# An antibody Fv against a bacterial ferredoxin

A cysteine flanked by two glycines marked the site on this bacterial ferredoxin, in a loop where small neighbours leave the backbone accessible. A proline-containing loop and two helical stretches completed the surface. No experimental measurements were made; structures and binding effects alike were computational predictions.

Target sequence: MISINNQCIGCGMCQSIIDTVFKVEGIPAKVIRQPKTPEEEKLCEQAIESCPTHAILNDANMKMAA

Starting antibody Fv: VH: QVKLVESGGGVVQPGRSLRLSCEASGFTYSLDIDHWVRQAPGKGLEWVAVIYHNGDVTYYADSVKGRFTISRDNSKNTVFMQMDSLRAEDTAVYYCHRQPPFYLPGPHYWGQGTLVTVSS VL: DIQMTQSPSTLSASVGDRVTITCRASQFISNILAWYQQKPGKAPKLLIYKASNLASGVPSRFSGSGSETHFTLTISSLQPDDVATYYCQEELGIKRTFGQGTKVEIK

Residues were numbered sequentially along each chain, not by an antibody scheme. Binder residues are marked heavy or light; the others belong to the target. Each candidate was made from, and compared with, the current lead, initially the starting Fv.

## Heavy leucine 31 to phenylalanine and proline 101 to glycine

Heavy Leu31 grazed Ile9 and Ile27, and heavy Pro101 grazed Gly10 and Cys11. Together, the mutations reduced predicted target engagement. Heavy Phe31 packed against Ile27, while heavy Gly101 barely reached Cys11. Glycine may have made CDR-H3 too flexible, but neither mutation was tested alone.

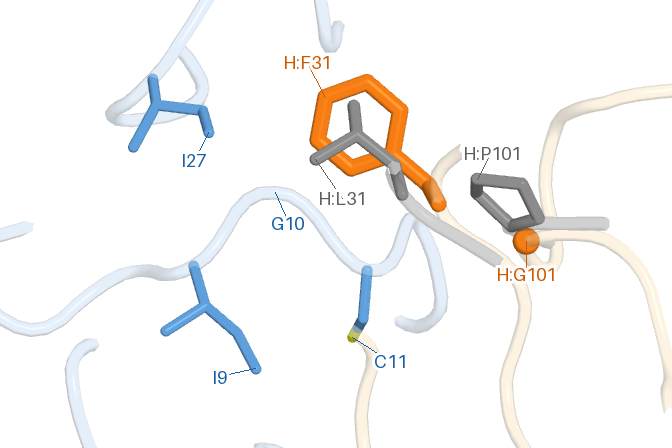
Heavy leucine 31 to phenylalanine and proline 101 to glycine near Ile9, Gly10, Cys11 and Ile27, with old side chains gray, new ones orange and target residues blue. Dashes in these pictures mark polar contacts in a single prediction; the discussion ignores those that don't recur across predictions.

## Light asparagine 31 to alanine

Light Asn31 only brushed Ser16. Under this mutation, the modelled interface was about as strong as before. Alanine made no stable contact, suggesting a dispensable side chain, although light Phe28 gained a backbone hydrogen bond to Gln46 and light Ile32 reached Ile17.

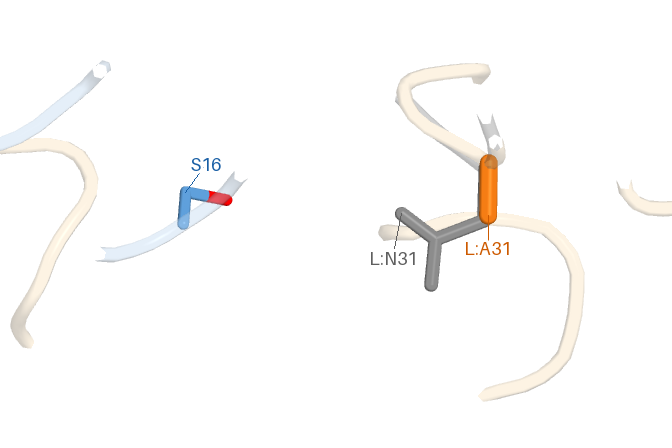
Light asparagine 31 to alanine beside Ser16.

## Light glutamate 91 to arginine

Light Glu91 had marginal contact with Met13. With arginine, the binder's predicted hold was essentially unchanged. The contact stayed marginal, which probably explained the tolerance for reversed charge.

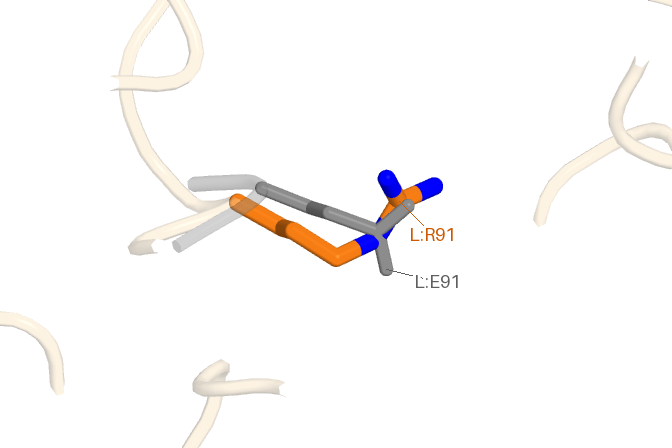
Light glutamate 91 to arginine, with no target residue close enough to draw.

## Light leucine 92 to aspartate

Light Leu92, in CDR-L3, packed against Ile17 and hydrogen-bonded to Ser50 through its backbone. Binding was predicted to be far poorer with aspartate. No reliable pose emerged; burying a charge beside the nonpolar Ile17 may have been costly.

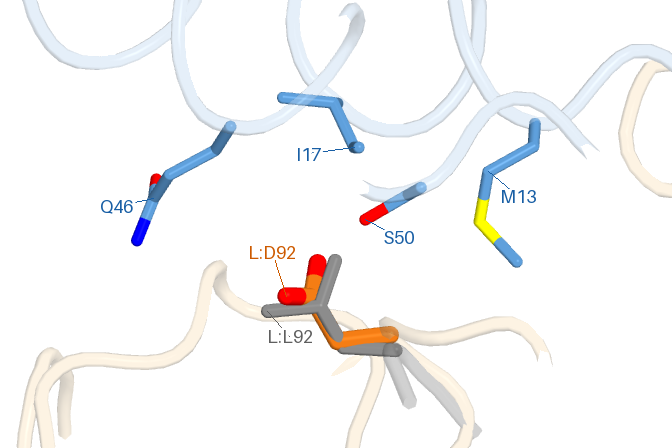
Light leucine 92 to aspartate among Met13, Ile17, Gln46 and Ser50.

## Light leucine 92 to tryptophan

Tryptophan replaced the same leucine, with its Ile17 and Ser50 contacts. This candidate was a large predicted regression from the current lead. The indole kept both contacts and added packing and a hydrogen bond with Gln46, but light Phe28 lost its packing there. The bulky ring probably crowded its neighbour.

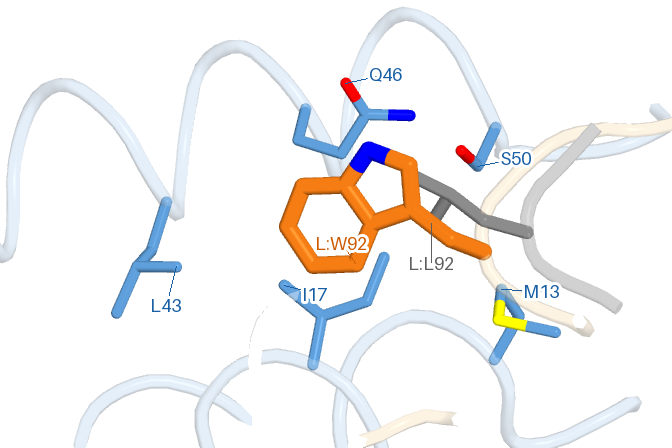
Light leucine 92 to tryptophan among Met13, Ile17, Leu43, Gln46 and Ser50.

## Heavy phenylalanine 102 to leucine

Heavy Phe102 formed a backbone-to-backbone hydrogen bond with Cys11 and lay against Gly12 and Met13. Leucine reduced predicted engagement. The same contacts persisted and so did not explain the loss; a flat ring may have covered this surface better.

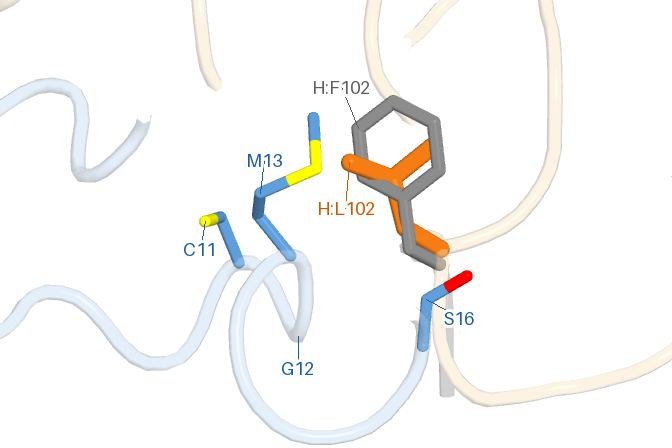
Heavy phenylalanine 102 to leucine near Cys11, Gly12, Met13 and Ser16.

## Heavy proline 101 to leucine

Heavy Pro101 barely reached Gly10 and Cys11. Under this mutation, the modelled interface became stronger, and the candidate became the current lead. Leucine packed against Cys11, as did heavy His53, while heavy Asn54 reached Ile9 and heavy Val57 left Pro52. A medium-sized nonpolar side chain apparently filled space beside the cysteine.

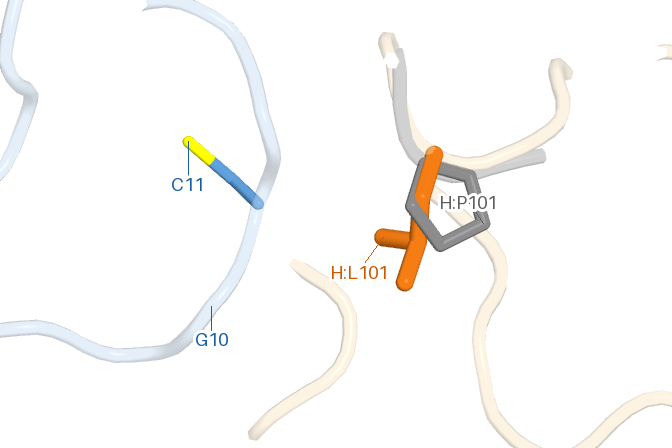
Heavy proline 101 to leucine beside Gly10 and Cys11.

## Light leucine 92 to proline

In the current lead, light Leu92 contacted Ile17 and Gln46 and bonded to Ser50 through its backbone. With proline, the predicted hold tightened, and the mutation was kept. Proline gave up Ile17 but retained the other contacts. Light Phe28 and light Ser30 gained backbone hydrogen bonds to Gln46, and light Glu68 formed a salt bridge with Lys42. The compact, uncharged ring may have steadied the loop and let its neighbours approach.

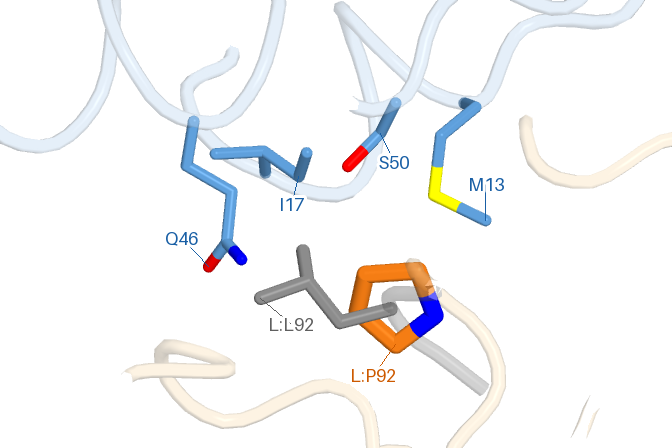
Light leucine 92 to proline among Met13, Ile17, Gln46 and Ser50.

## Heavy valine 57 to threonine and light isoleucine 94 to lysine

Heavy Val57 rested on Ile9, whereas light Ile94 had no consistent contact. Binding was predicted to be better with the pair, and both were carried forward. Heavy Thr57 packed against Pro52, and light Lys94 hydrogen-bonded to the Glu49 backbone, an interaction unavailable to an isoleucine side chain. Either mutation could have supplied the gain.

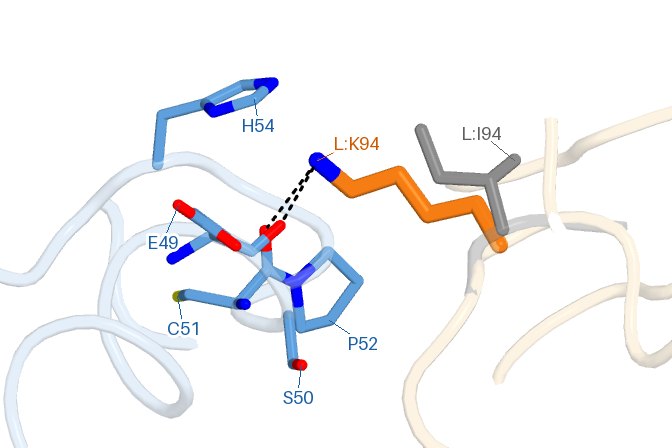
Light isoleucine 94 to lysine near Glu49, Ser50, Cys51, Pro52 and His54.

## Heavy tyrosine 103 to histidine

Heavy Tyr103 covered Gly12, Gln15 and Val24. Histidine brought no appreciable predicted change from the current lead, which was retained. It covered the same residues, suggesting that a smaller aromatic ring sufficed.

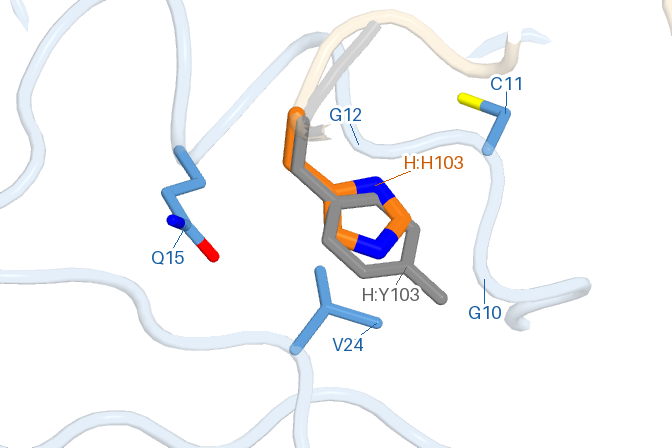
Heavy tyrosine 103 to histidine near Gly10, Cys11, Gly12, Gln15 and Val24.

## Heavy threonine 57 to isoleucine and leucine 101 to tyrosine

Heavy Thr57 contacted Pro52, and heavy Leu101 contacted Cys11. The pair lowered predicted engagement. Isoleucine added Thr53, the new tyrosine added Gly10, and heavy Tyr103 reached Cys11. However, heavy His53 lost its hydrogen bond to the Ile9 backbone and its packing against Ile9 and Cys11, which plausibly outweighed those additions.

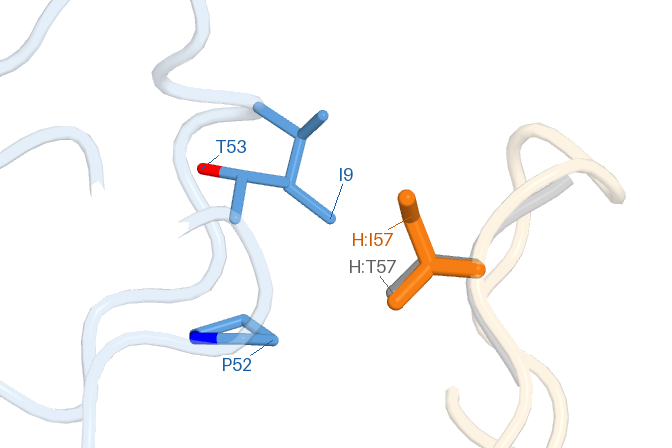
Heavy threonine 57 to isoleucine near Ile9, Pro52 and Thr53.

## Heavy tyrosine 52 to glutamate and tyrosine 103 to glutamine

Heavy Tyr52 bridged Ile9, Cys11 and Pro52, while heavy Tyr103 lay over Gly12, Gln15 and Val24. Under these mutations, the predicted interface became far weaker, and no pose could be trusted. Losing two rings and placing a charge against a nonpolar patch were plausible, but inseparable, causes.

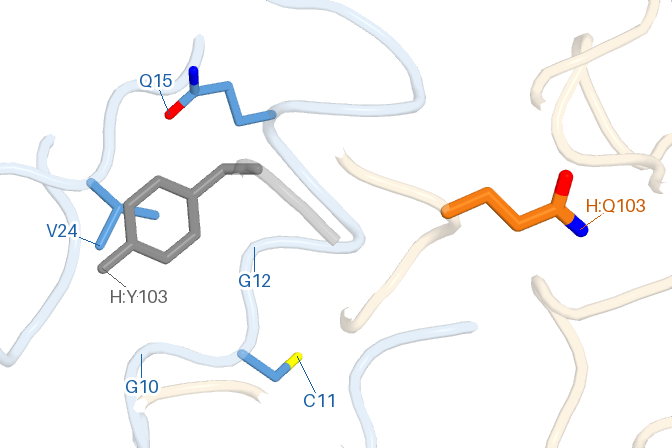
Heavy tyrosine 103 to glutamine, overlaid on the earlier design's pose, near Gly10, Cys11, Gly12, Gln15 and Val24.

## Heavy asparagine 54 to histidine

Heavy Asn54 packed against Ile9. With histidine, the predicted hold loosened. The ring only skimmed Ile9, perhaps fitting less well than the smaller amide, and new packing of light Lys94 against Pro52 did not compensate.

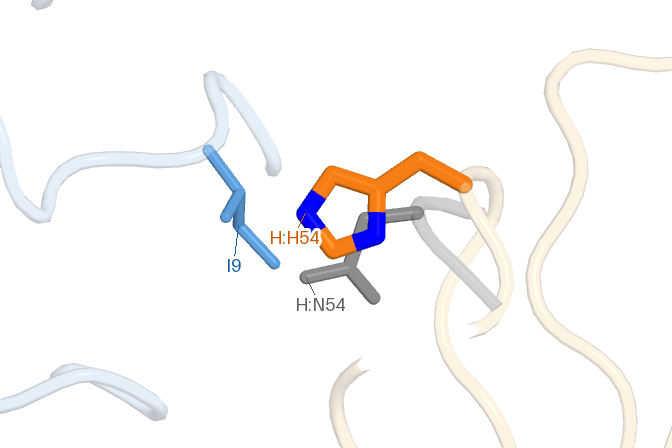
Heavy asparagine 54 to histidine beside Ile9.

## Heavy leucine 101 to tyrosine

Heavy Leu101, which packed against Cys11, was now mutated alone. Binding was predicted to be poorer. Tyrosine spread over Ile9, Gly10 and Cys11, and heavy His53 again lost its hydrogen bond and packing. This mutation was therefore enough to disrupt those contacts, probably because the ring competed for the same space.

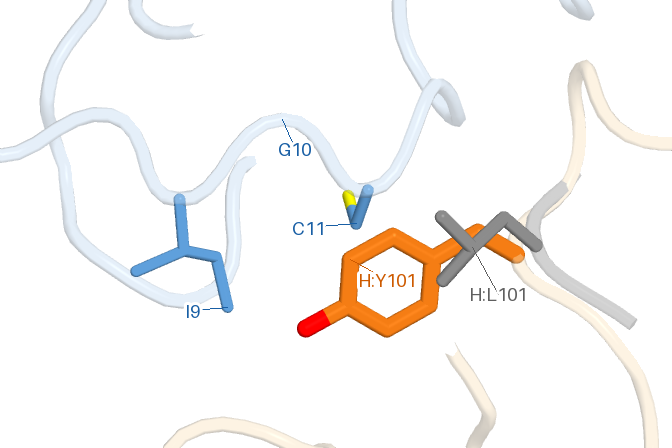
Heavy leucine 101 to tyrosine near Ile9, Gly10 and Cys11.

## Heavy tyrosine 103 to leucine and light lysine 94 to asparagine

Heavy Tyr103 covered Gly12, Gln15 and Val24, and light Lys94 bonded to the Glu49 backbone. The candidate was a large predicted regression. Leucine kept the same partners, but asparagine lost the bond and merely grazed Glu49, Ser50, Pro52 and His54. Its shorter reach, the missing aromatic ring, or both may have been responsible.

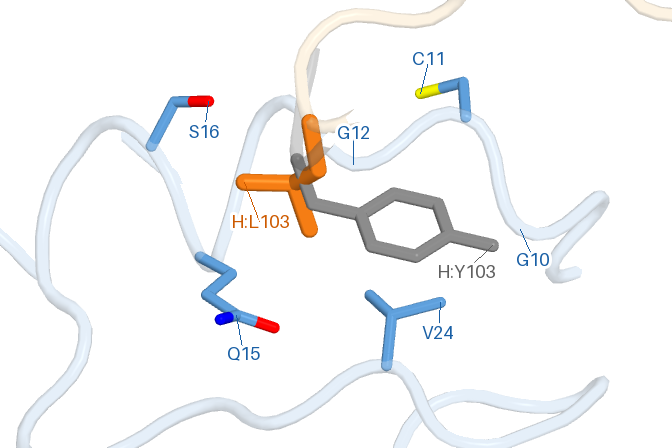
Heavy tyrosine 103 to leucine near Gly10, Cys11, Gly12, Gln15, Ser16 and Val24.

## Heavy histidine 53 to tyrosine and tyrosine 59 to phenylalanine

Heavy His53 bonded to the Ile9 backbone and packed against Ile9 and Cys11; heavy Tyr59 packed against Pro52 and bonded to its backbone. Predicted engagement fell with these mutations. Heavy Tyr53 kept only the bond, and heavy Phe59, lacking a hydroxyl, kept only the packing. Either loss could have mattered.

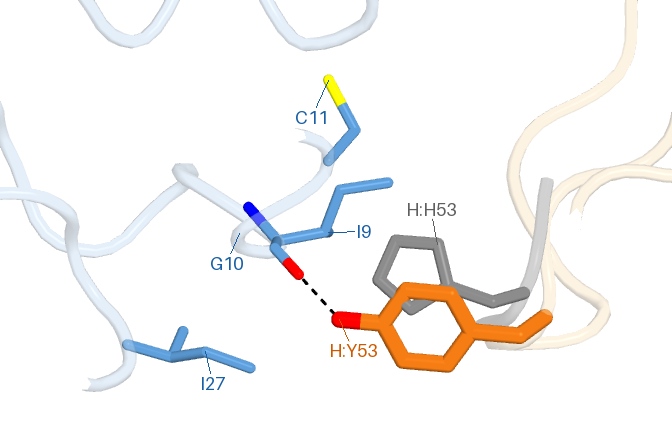
Heavy histidine 53 to tyrosine near Ile9, Gly10, Cys11 and Ile27.

## Light lysine 94 to arginine

Light Lys94 donated a hydrogen bond to the Glu49 backbone. Under this mutation, the modelled interface was neither clearly stronger nor weaker, and lysine stayed. Arginine kept that bond and added others to the Cys51 backbone and His54. The cost of ordering and desolvating its side chain may have offset them.

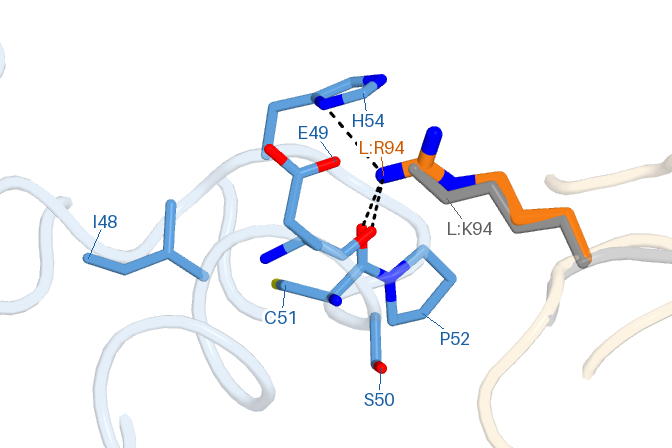
Light lysine 94 to arginine near Ile48, Glu49, Ser50, Cys51, Pro52 and His54.

## The final design and the target's preferences

The best design combined heavy Thr57 and Leu101 with light Pro92 and Lys94. It was predicted to bind far better than the starting Fv, with a confidently modelled interface. The added Gln46 hydrogen bonds and Lys42 salt bridge seen with light Pro92 were absent from this model, making them uncertain explanations for the gain.

Final sequence: VH: QVKLVESGGGVVQPGRSLRLSCEASGFTYSLDIDHWVRQAPGKGLEWVAVIYHNGDTTYYADSVKGRFTISRDNSKNTVFMQMDSLRAEDTAVYYCHRQPLFYLPGPHYWGQGTLVTVSS VL: DIQMTQSPSTLSASVGDRVTITCRASQFISNILAWYQQKPGKAPKLLIYKASNLASGVPSRFSGSGSETHFTLTISSLQPDDVATYYCQEEPGKKRTFGQGTKVEIK

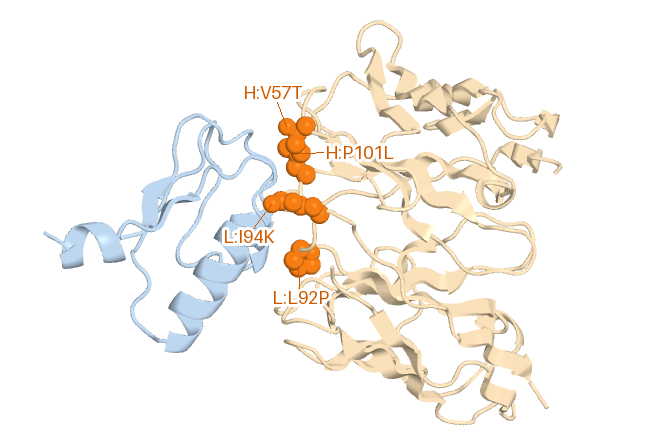
The final complex, with the target pale blue, the binder pale orange and side chains that differ from the start as orange spheres.

The predictions favored close, largely nonpolar packing around Cys11: leucine at heavy 101, phenylalanine at heavy 102, and tyrosine or histidine at heavy 103. The Ile9 and Pro52 surface was served by heavy Tyr52, His53, Asn54, Thr57 and Tyr59, with His53 and Tyr59 also bonding to the target backbone. Of these five, only Asn54 was tested alone.

On the light chain, Phe28 and Ile32 covered the helices. The predictions favored compact proline at light 92 and accepted either lysine or arginine at light 94, both long enough to reach the Glu49 backbone. Light 31 and 91 tolerated the substitutions tried.

The predictions argued against aspartate or tryptophan at light 92, tyrosine at heavy 101, leucine at heavy 102 and histidine at heavy 54. Above all, they disfavored bulky side chains that gained contacts at a neighbour's expense.